The starting design was an antibody Fv directed at a PNKP (polynucleotide kinase) phosphatase domain-containing protein from Alphaproteobacteria. All structures and binding outcomes described here came from prediction rather than measurement.

Target sequence: MFVVFDLDGTLANCEHRLHHIAMPAHGEADWPEQNWDAFYATVHEDTPISPVQACAAALIDTGHRVEIWTGRSDNCRVATQRWLNDHGLGGLPLIMREGGDRTADYRLKRGWITERGKPDLIFEDRASVVAMWREQGIICAQVAPGDF

Starting design: VH: EVQLQQSGPELVQPGASVKISCKTSGYDITDFNLHWVKQSHGKSLEWIGGIYPDDGEPSYKQSFKDKATLTVDKSSSTAYMELNSLTSEDSAVYYCATRRSGYWGQGTLVTVSA VL: DILLTQSPAILSVSPGERVSFSCRASQSVMISLHWFQQRINGSPRLLIEYATTLASGIPSRFSGSGSGTDFTLTINSVESEDIADYYCQQKFDMRITFGSGTKLEIK

Predicted starting complex, target first:
């Protein structure tokens, strides 16, 4: 099989870094400062989402084609690759959003089907992306509510 | 297979406008960011701008902000660049390209005759 | 804008020689530096992405190295089909920039 995993909210827990870029509460001024440098600086501290990582490991061990497709900016590609290496996933193809590209996640990932081929199964958390996968006729395992 | 097919060469008079087309095939044009590149004298590559087909909002290099207009027609899977108030300095080959996958059109030669 | 300075402007080498192309950025682009080949009358063709990763279908004689501000494209053993112009490109932010290019000639 060709199986694809999302990264944030699927293989890696990034909740501890969201405060660097979080929107103000309702009724407050626009985001006075988004600190993307700080947001990416602590990628190495992400904890693995162990049940999902165990699925990825099992699929690799049984000879399936496994890739990681993430909306995470490639400005943190080096740190992301290091994290994947540290958690036994460093040998997988890693497809990322290019820096400065503000295309919505579901559109980016739909375009990657053209570049990489159609997956048989996808592990995903964000509802909009899950909906897009299912519209493409791809079996999608939604592993968590992903509104972040 | 992704393909970007550009409109043919243009020979135009100074002060005129030209509209270059870039027809996409192989996937939905709304799934990627298109950008345009000018190549003068066969050597210099210069980014003109890009457009997000999703919301139709273009971005431009400052020097092209008043020269170029980028649009997308989703129904025909075609992107357009219009160049206005042409001068001899606008004579170049113009490329459309997808931002991520590195697909490039074949180029459109624009010649502004004196 | 992030300026990319390529040197030298022209490289002349014999077939089979190793050749290196230099690209320097005016500020760090981390590894968001990509290399393109353009043959006479052709469109640019992606060779290397993210400083070191070969694009699909590119021969293994091509390699890339560097990060931050200093980058190198290398052809281990030049072949006649490698006659072309070579460009570096950064996509660190929305405003893409290109180097001025290096022309490769075969003696």
């Amino acid at each position: 099989m060709f199986v694809v995993f999302d990264l944030d909210g699927t293989l890696a827990n990034c909740e501890h870094r969201l405060h660097h870029i979080a929107m103000p509460a309702h009724g407050e001024a626009d985001w006075p400062e988004q600190n993307w440098d700080a947001f990416y600086a602590t990628v190495h501290e992400d904890t693995p989402i162990s049940p999902v990582q165990a699925c990825a490991a099992a699929l690799i061990d049984t000879g399936h084609r496994v890739e990681i497709w993430t909306g995470r900016s490639d400005n943190c590609r080096v740190a992301t690759q290091r994290w994947l290496n540290d958690h036994g996933l460093g040998g997988l193809p890693l497809i990322m959003r290019e820096g400065g590209d503000r295309t919505a996640d579901y559109r980016l990932k739909r375009g990657w089907i053209t570049e990489r081929g159609k997956p048989d199964l996808i592990f995903e958390d964000r509802a909009s992306v899950v909906a897009m996968w299912r519209e493409q006729g791809i079996i999608c395992a939604q592993v968590a509510p992903g509104d972040f | 297979e992704v393909q970007l097919q550009q409109s043919g060469p243009e020979l135009v008079q100074p002060g005129a406008s030209v509209k270059i087309s870039c027809k996409t095939s192989g996937y939905d044009i709304t799934d990627f960011n298109l950008h345009w590149v000018k190549q003068s004298h066969g050597k210099s590559l210069e980014w003109i701008g890009g457009i997000y087909p999703d919301d139709g909002e273009p971005s431009y290099k400052q020097s092209f902000k008043d020269k170029a207009t980028l649009t997308v027609d989703k129904s025909s899977s075609t992107a357009y660049m219009e160049l206005n108030s042409l001068t001899s300095e606008d004579s170049a080959v113009y490329y459309c390209a997808t931002r991520r996958s590195g697909y490039w059109g074949q180029g459109t030669l624009v010649t502004v005759s004196a | 804008d992030i300026l990319l300075t390529q040197s030298p402007a022209i490289l002349s080498v014999s077939p089979g020689e190793r050749v290196s192309f230099s690209c320097r950025a005016s500020q760090s682009v981390m590894i968001s530096l990509h290399w393109f080949q353009q043959r006479i009358n052709g469109s640019p063709r992606l060779l290397i992405e993210y400083a070191t990763t070969l694009a699909s279908g590119i021969p293994s004689r091509f390699s890339g190295s560097g990060s931050g501000t200093d980058f190198t494209l290398t052809i281990n053993s030049v072949e006649s089909e490698d006659i072309a112009d070579y460009y570096c490109q950064q996509k660190f932010d929305m405003r893409i920039t290109f180097g001025s290019g290096t022309k490769l000639e075969i003696k």

Heavy- and light-chain residues carry the prefixes H: and L:, target residues carry none, and numbering is sequential along each chain. CDR-H1 and CDR-H2 presented acidic side chains to target arginines: H:D31 to R110, H:D54 to R107, and H:D55 and H:E57 to R102. Conversely, H:R99 and L:K91 paired with E98, and H:R100 with E115. The light chain also covered D74, N75, R77 and V78.

Trial 1 substituted I to V at position L:31 and F to Y at L:92, and the binder was predicted to hold the target more tightly. The smaller residue in CDR-L1 still lay against R77 and V78, and the CDR-L3 ring still rested on N75, while H:D31 gained contact with G111. These largely unchanged contacts did not explain the improvement. The variant became the current lead.

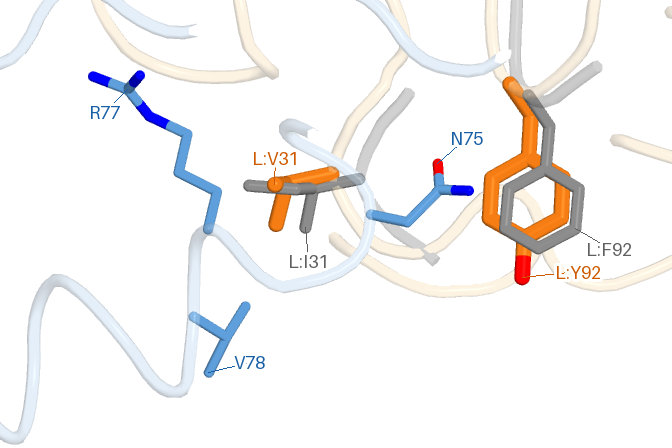
I to V at L:31 and F to Y at L:92 near N75, R77 and V78, with old side chains gray, new ones orange and target residues blue. Each close-up shows one of several predicted models, with close polar atoms joined by dashes; some don't hold up in repeat predictions, and the text doesn't count them.

In trial 2, with Y to D at position H:52 and R to E at H:99, computed binding came out far weaker than for the current lead. No reliable pose emerged. H:Y52 had only grazed the G100–T103 loop, whereas H:R99 in CDR-H3 had formed a salt bridge with E98 and a hydrogen bond to the G99 backbone. A carboxylate there may have been repelled by the acidic loop.

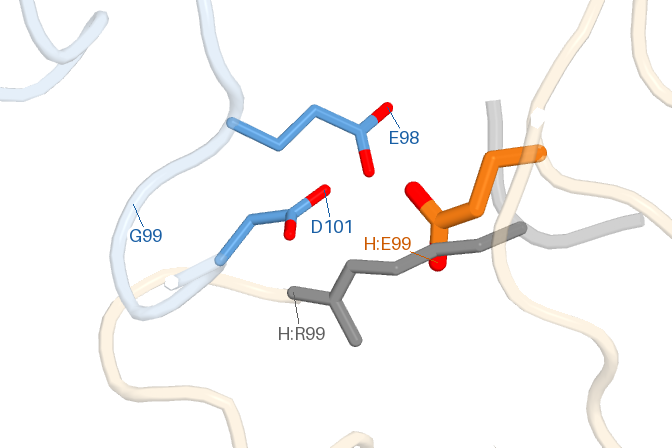
R to E at H:99, overlaid on the earlier design's pose, with E98, G99 and D101.

Under trial 3's substitutions, S to H at position H:101 and M to Y at L:94, predicted affinity held roughly steady. The CDR-H3 histidine added a hydrogen bond to E115, and the CDR-L3 tyrosine lay on G100 as methionine had. Both larger side chains were accommodated without net benefit, and neither was kept.

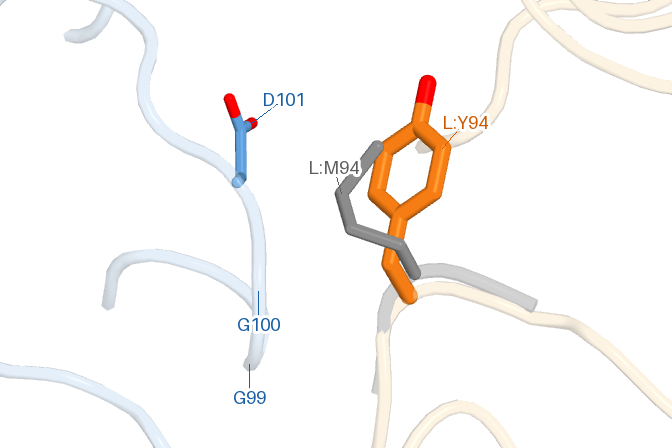
M to Y at L:94 beside G99, G100 and D101.

Trial 4 combined S to T at position H:101 with Y to W at L:50: predicted binding fell sharply. The complex could not be modelled with confidence. L:Y50 in CDR-L2 had packed against D74 and R77 and hydrogen-bonded to D74, an arrangement that the bulkier tryptophan, lacking the hydroxyl, may not reproduce. A β-branched threonine beside E115 could also have contributed.

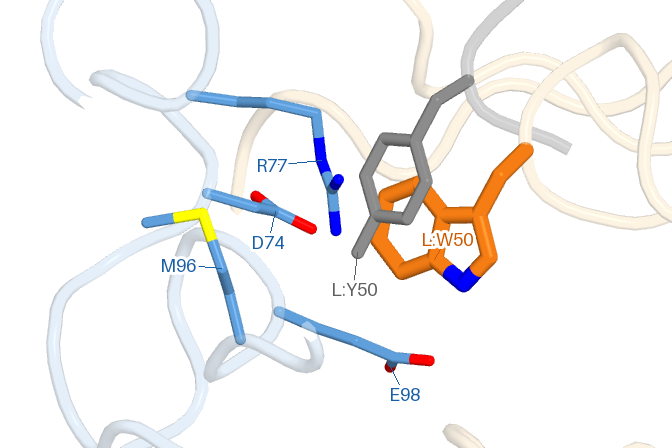
Y to W at L:50 with D74, R77, M96 and E98.

With F to L at position H:32, Y to F at L:92 and D to Q at L:93 in trial 5, the modelled complex remained about as strong. Leucine in CDR-H1 gave up the ring's contacts with G111 and T114, L:F92 still met N75, and position L:93 stayed at the fringe of G99. New hydrogen bonds and a salt bridge elsewhere may have offset the losses. The current lead was retained.

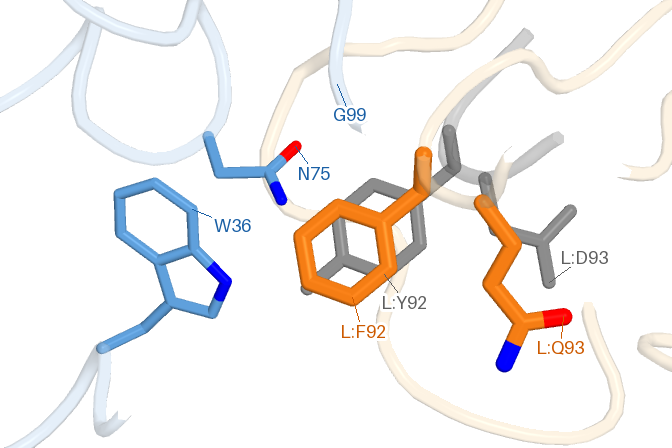
Y to F at L:92 and D to Q at L:93 near W36, N75 and G99.

In trial 6, with D to Y at position H:31 and D to Q at H:54, the binder was predicted to bind far less tightly. It had no dependable placement on the target. The aspartates had formed salt bridges with R110 and R107, respectively, and two neutral replacements probably left this basic helix poorly complemented.

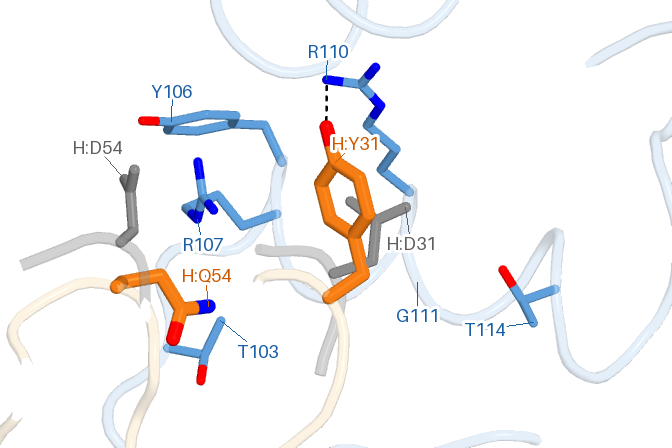
D to Y at H:31 and D to Q at H:54 facing R107, R110 and their neighbours.

Trial 7 introduced S to G at position H:101, V to D at L:31 and Y to F at L:92, and computed binding came out much weaker. The pose was unresolved. Phenylalanine at L:92 had been tolerated in trial 5, which cast suspicion on the other two. Aspartate brought charge to a packing contact with R77 and V78, while glycine removed the side chain beside E115 and may have loosened CDR-H3.

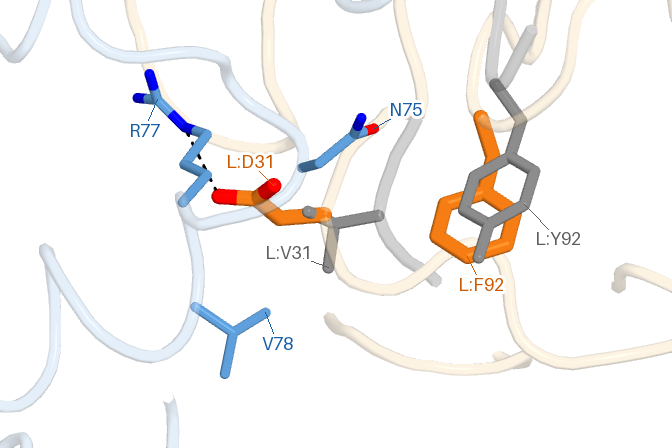
V to D at L:31 and Y to F at L:92 with N75, R77 and V78.

Under F to R at position H:32, R to E at H:99 and Y to R at L:92 in trial 8, predicted affinity went down. H:R32 replaced ring packing with a salt bridge to E115 and a hydrogen bond to the G111 backbone. However, H:E99 lost the arginine's bonds and sat near the like-charged D101, L:R92 left N75, and H:R100 lost its contact with W112 and salt bridge to E98. Repulsion at H:99 was again a plausible contributor.

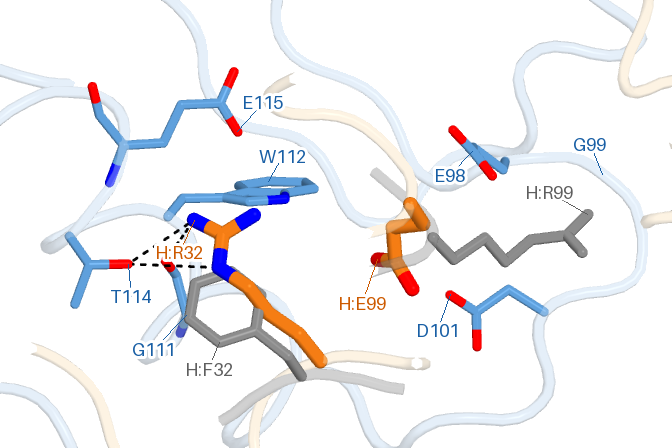
F to R at H:32 and R to E at H:99 with target residues including E98, D101, G111 and E115.

Trial 9 made the substitutions D to I at position H:28, Y to D at H:52 and S to N at L:32: predicted binding rose. Isoleucine packed against R110, where aspartate had made no lasting contact. H:D52 joined H:D54 in pairing with R107, and L:N32 hydrogen-bonded to D74, which serine had only brushed. Each gained an interaction, so none could take sole credit. This variant became the current lead, suggesting that H:D52 alone had not caused the drop in trial 2.

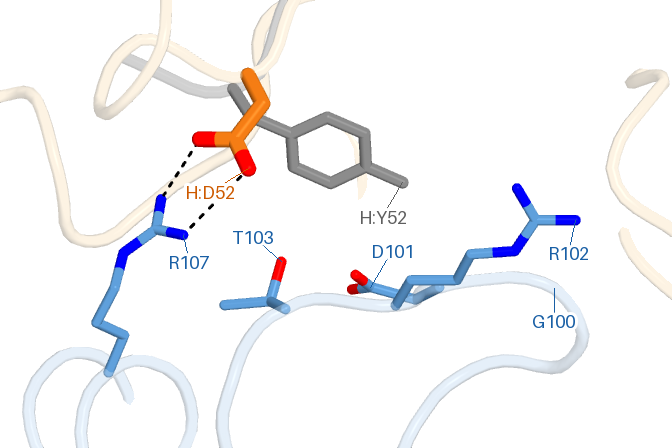
Y to D at H:52 with the G100–T103 loop and R107.

Following R to T at position H:99 and M to F at L:94 in trial 10, the modelled complex strengthened. Threonine stayed against E98 but gave up the salt bridge and the hydrogen bond to G99. Phenylalanine only skimmed G99 and G100, where methionine had packed on G100. The contacts offered no clear reason for the gain, but a positive charge at H:99 was evidently dispensable. Both substitutions entered the current lead.

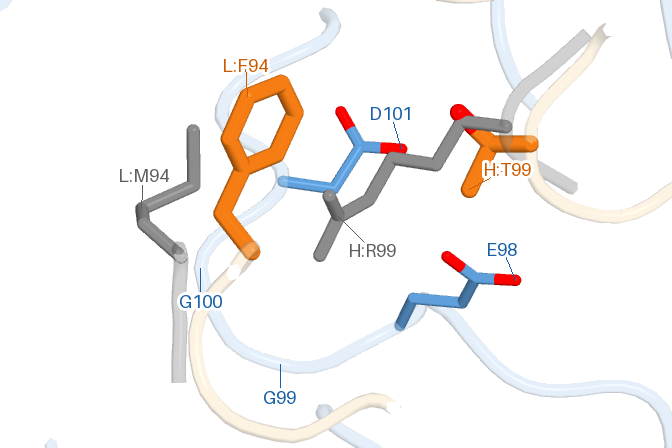
R to T at H:99 and M to F at L:94 along the E98–D101 loop.

In trial 11, with E to D at position H:57 and G to Y at H:102, the binder was predicted to bind less tightly. Neither acid at H:57 in CDR-H2 engaged the target consistently, and the new CDR-H3 tyrosine just reached E115 and R116, where glycine had made no steady contact. H:R100 gained a salt bridge to E115, leaving the decline unexplained.

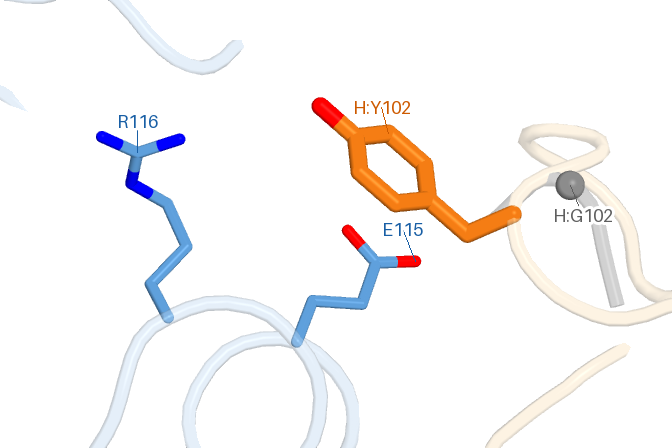
G to Y at H:102 near E115 and R116.

With T to I at position H:30 and D to Y at H:31 in trial 12, computed binding came out far below that of the current lead. No trustworthy pose was obtained. H:T30 had bonded to R107 through its backbone, which isoleucine could in principle also do. Removing the H:D31 salt bridge to R110 was therefore the likelier cause, consistent with trial 6.

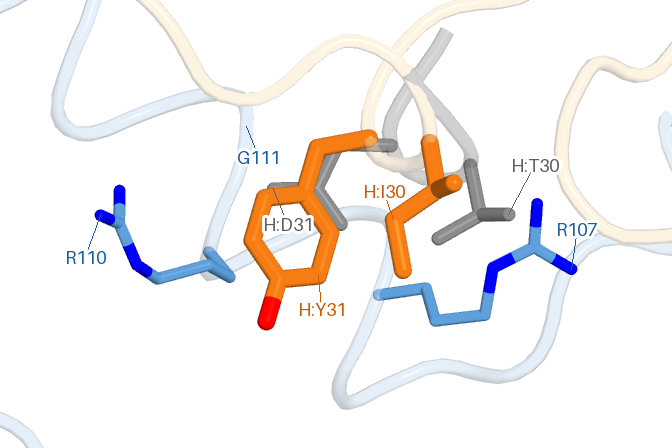
T to I at H:30 and D to Y at H:31 with R107, R110 and G111.

Under trial 13's D to P at position L:93 and F to L at L:94, predicted affinity declined. Both original residues had lightly touched G99 and G100. Leucine now packed on G100, but proline made no stable contact, and H:N33 lost its hydrogen bond to D101. Proline may have constrained CDR-L3 unfavorably, although its effect was not isolated.

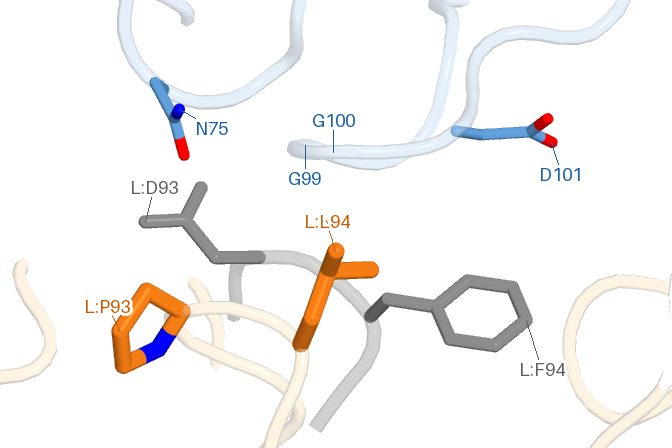
D to P at L:93 and F to L at L:94 near N75, G99, G100 and D101.

Trial 14 combined I to F at position H:29, P to A at H:58 and G to Y at H:102: predicted binding stayed about level. The first two positions lacked steady target contacts before and after, and the tyrosine again merely grazed E115. H:R100 paired with E115 and H:Y103 bonded to the T114 backbone, perhaps balancing lost contacts with D101 and N75. The current lead stood.

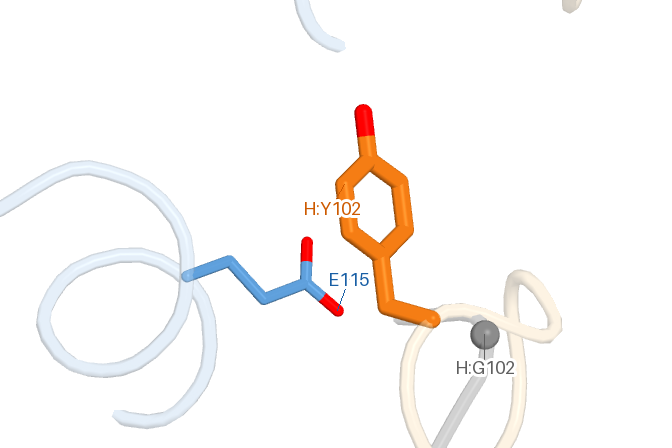
G to Y at H:102 beside E115.

After D to S at position H:31 and D to A at H:54 in trial 15, the modelled complex weakened greatly. Serine hardly reached R107, R110 or G111, and alanine still lay against R107, but both salt bridges were gone. Since small replacements fared poorly, as larger ones had in trial 6, lost charge was a more likely explanation than crowding.

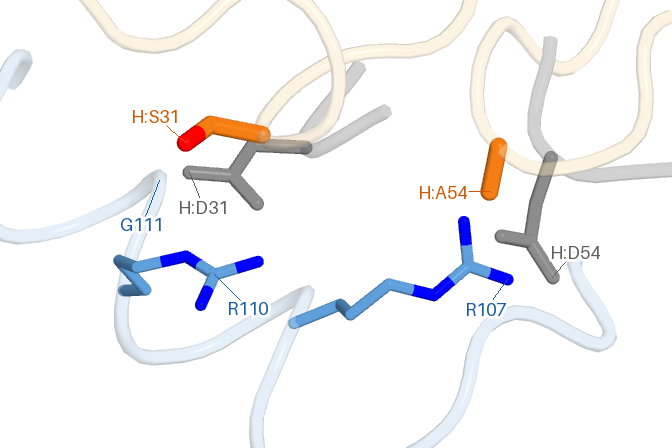
D to S at H:31 and D to A at H:54 with R107, R110 and G111.

The best design was that of trial 10, which also carried the substitutions from trials 1 and 9. It was predicted to bind far more strongly than the starting design, with moderate confidence in its interface.

Final design: VH: EVQLQQSGPELVQPGASVKISCKTSGYIITDFNLHWVKQSHGKSLEWIGGIDPDDGEPSYKQSFKDKATLTVDKSSSTAYMELNSLTSEDSAVYYCATTRSGYWGQGTLVTVSA VL: DILLTQSPAILSVSPGERVSFSCRASQSVMVNLHWFQQRINGSPRLLIEYATTLASGIPSRFSGSGSGTDFTLTINSVESEDIADYYCQQKYDFRITFGSGTKLEIK

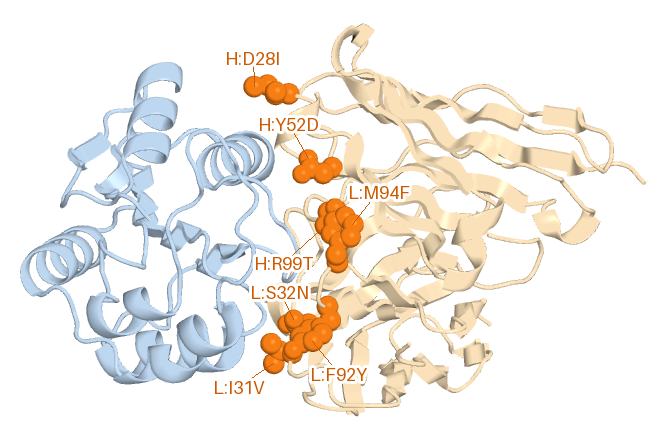
The final complex, with the target pale blue, the binder pale orange and side chains that differ from the start as orange spheres.

Overall, the predictions favored acidic side chains facing the target's basic helix, with H:D31 on R110 and both H:D52 and H:D54 on R107, flanked by hydrophobic packing from H:I28 and H:F32. At E98 they favored a small neutral residue at H:99, with L:K91 supplying the countercharge. The D74–V78 patch suited hydrogen-bonding side chains at L:32 and L:50, such as asparagine and tyrosine, and a compact hydrophobic residue at L:31.

The clearest things to avoid were neutral replacements for H:D31, particularly together with H:D54, and an acid at H:99. Tryptophan at L:50, aspartate at L:31, proline at L:93 and threonine or glycine at H:101 also appeared only in variants predicted to bind more weakly, while added bonds to E115 brought no net gain. Because substitutions were always tested in groups, these preferences remained inferences about individual positions.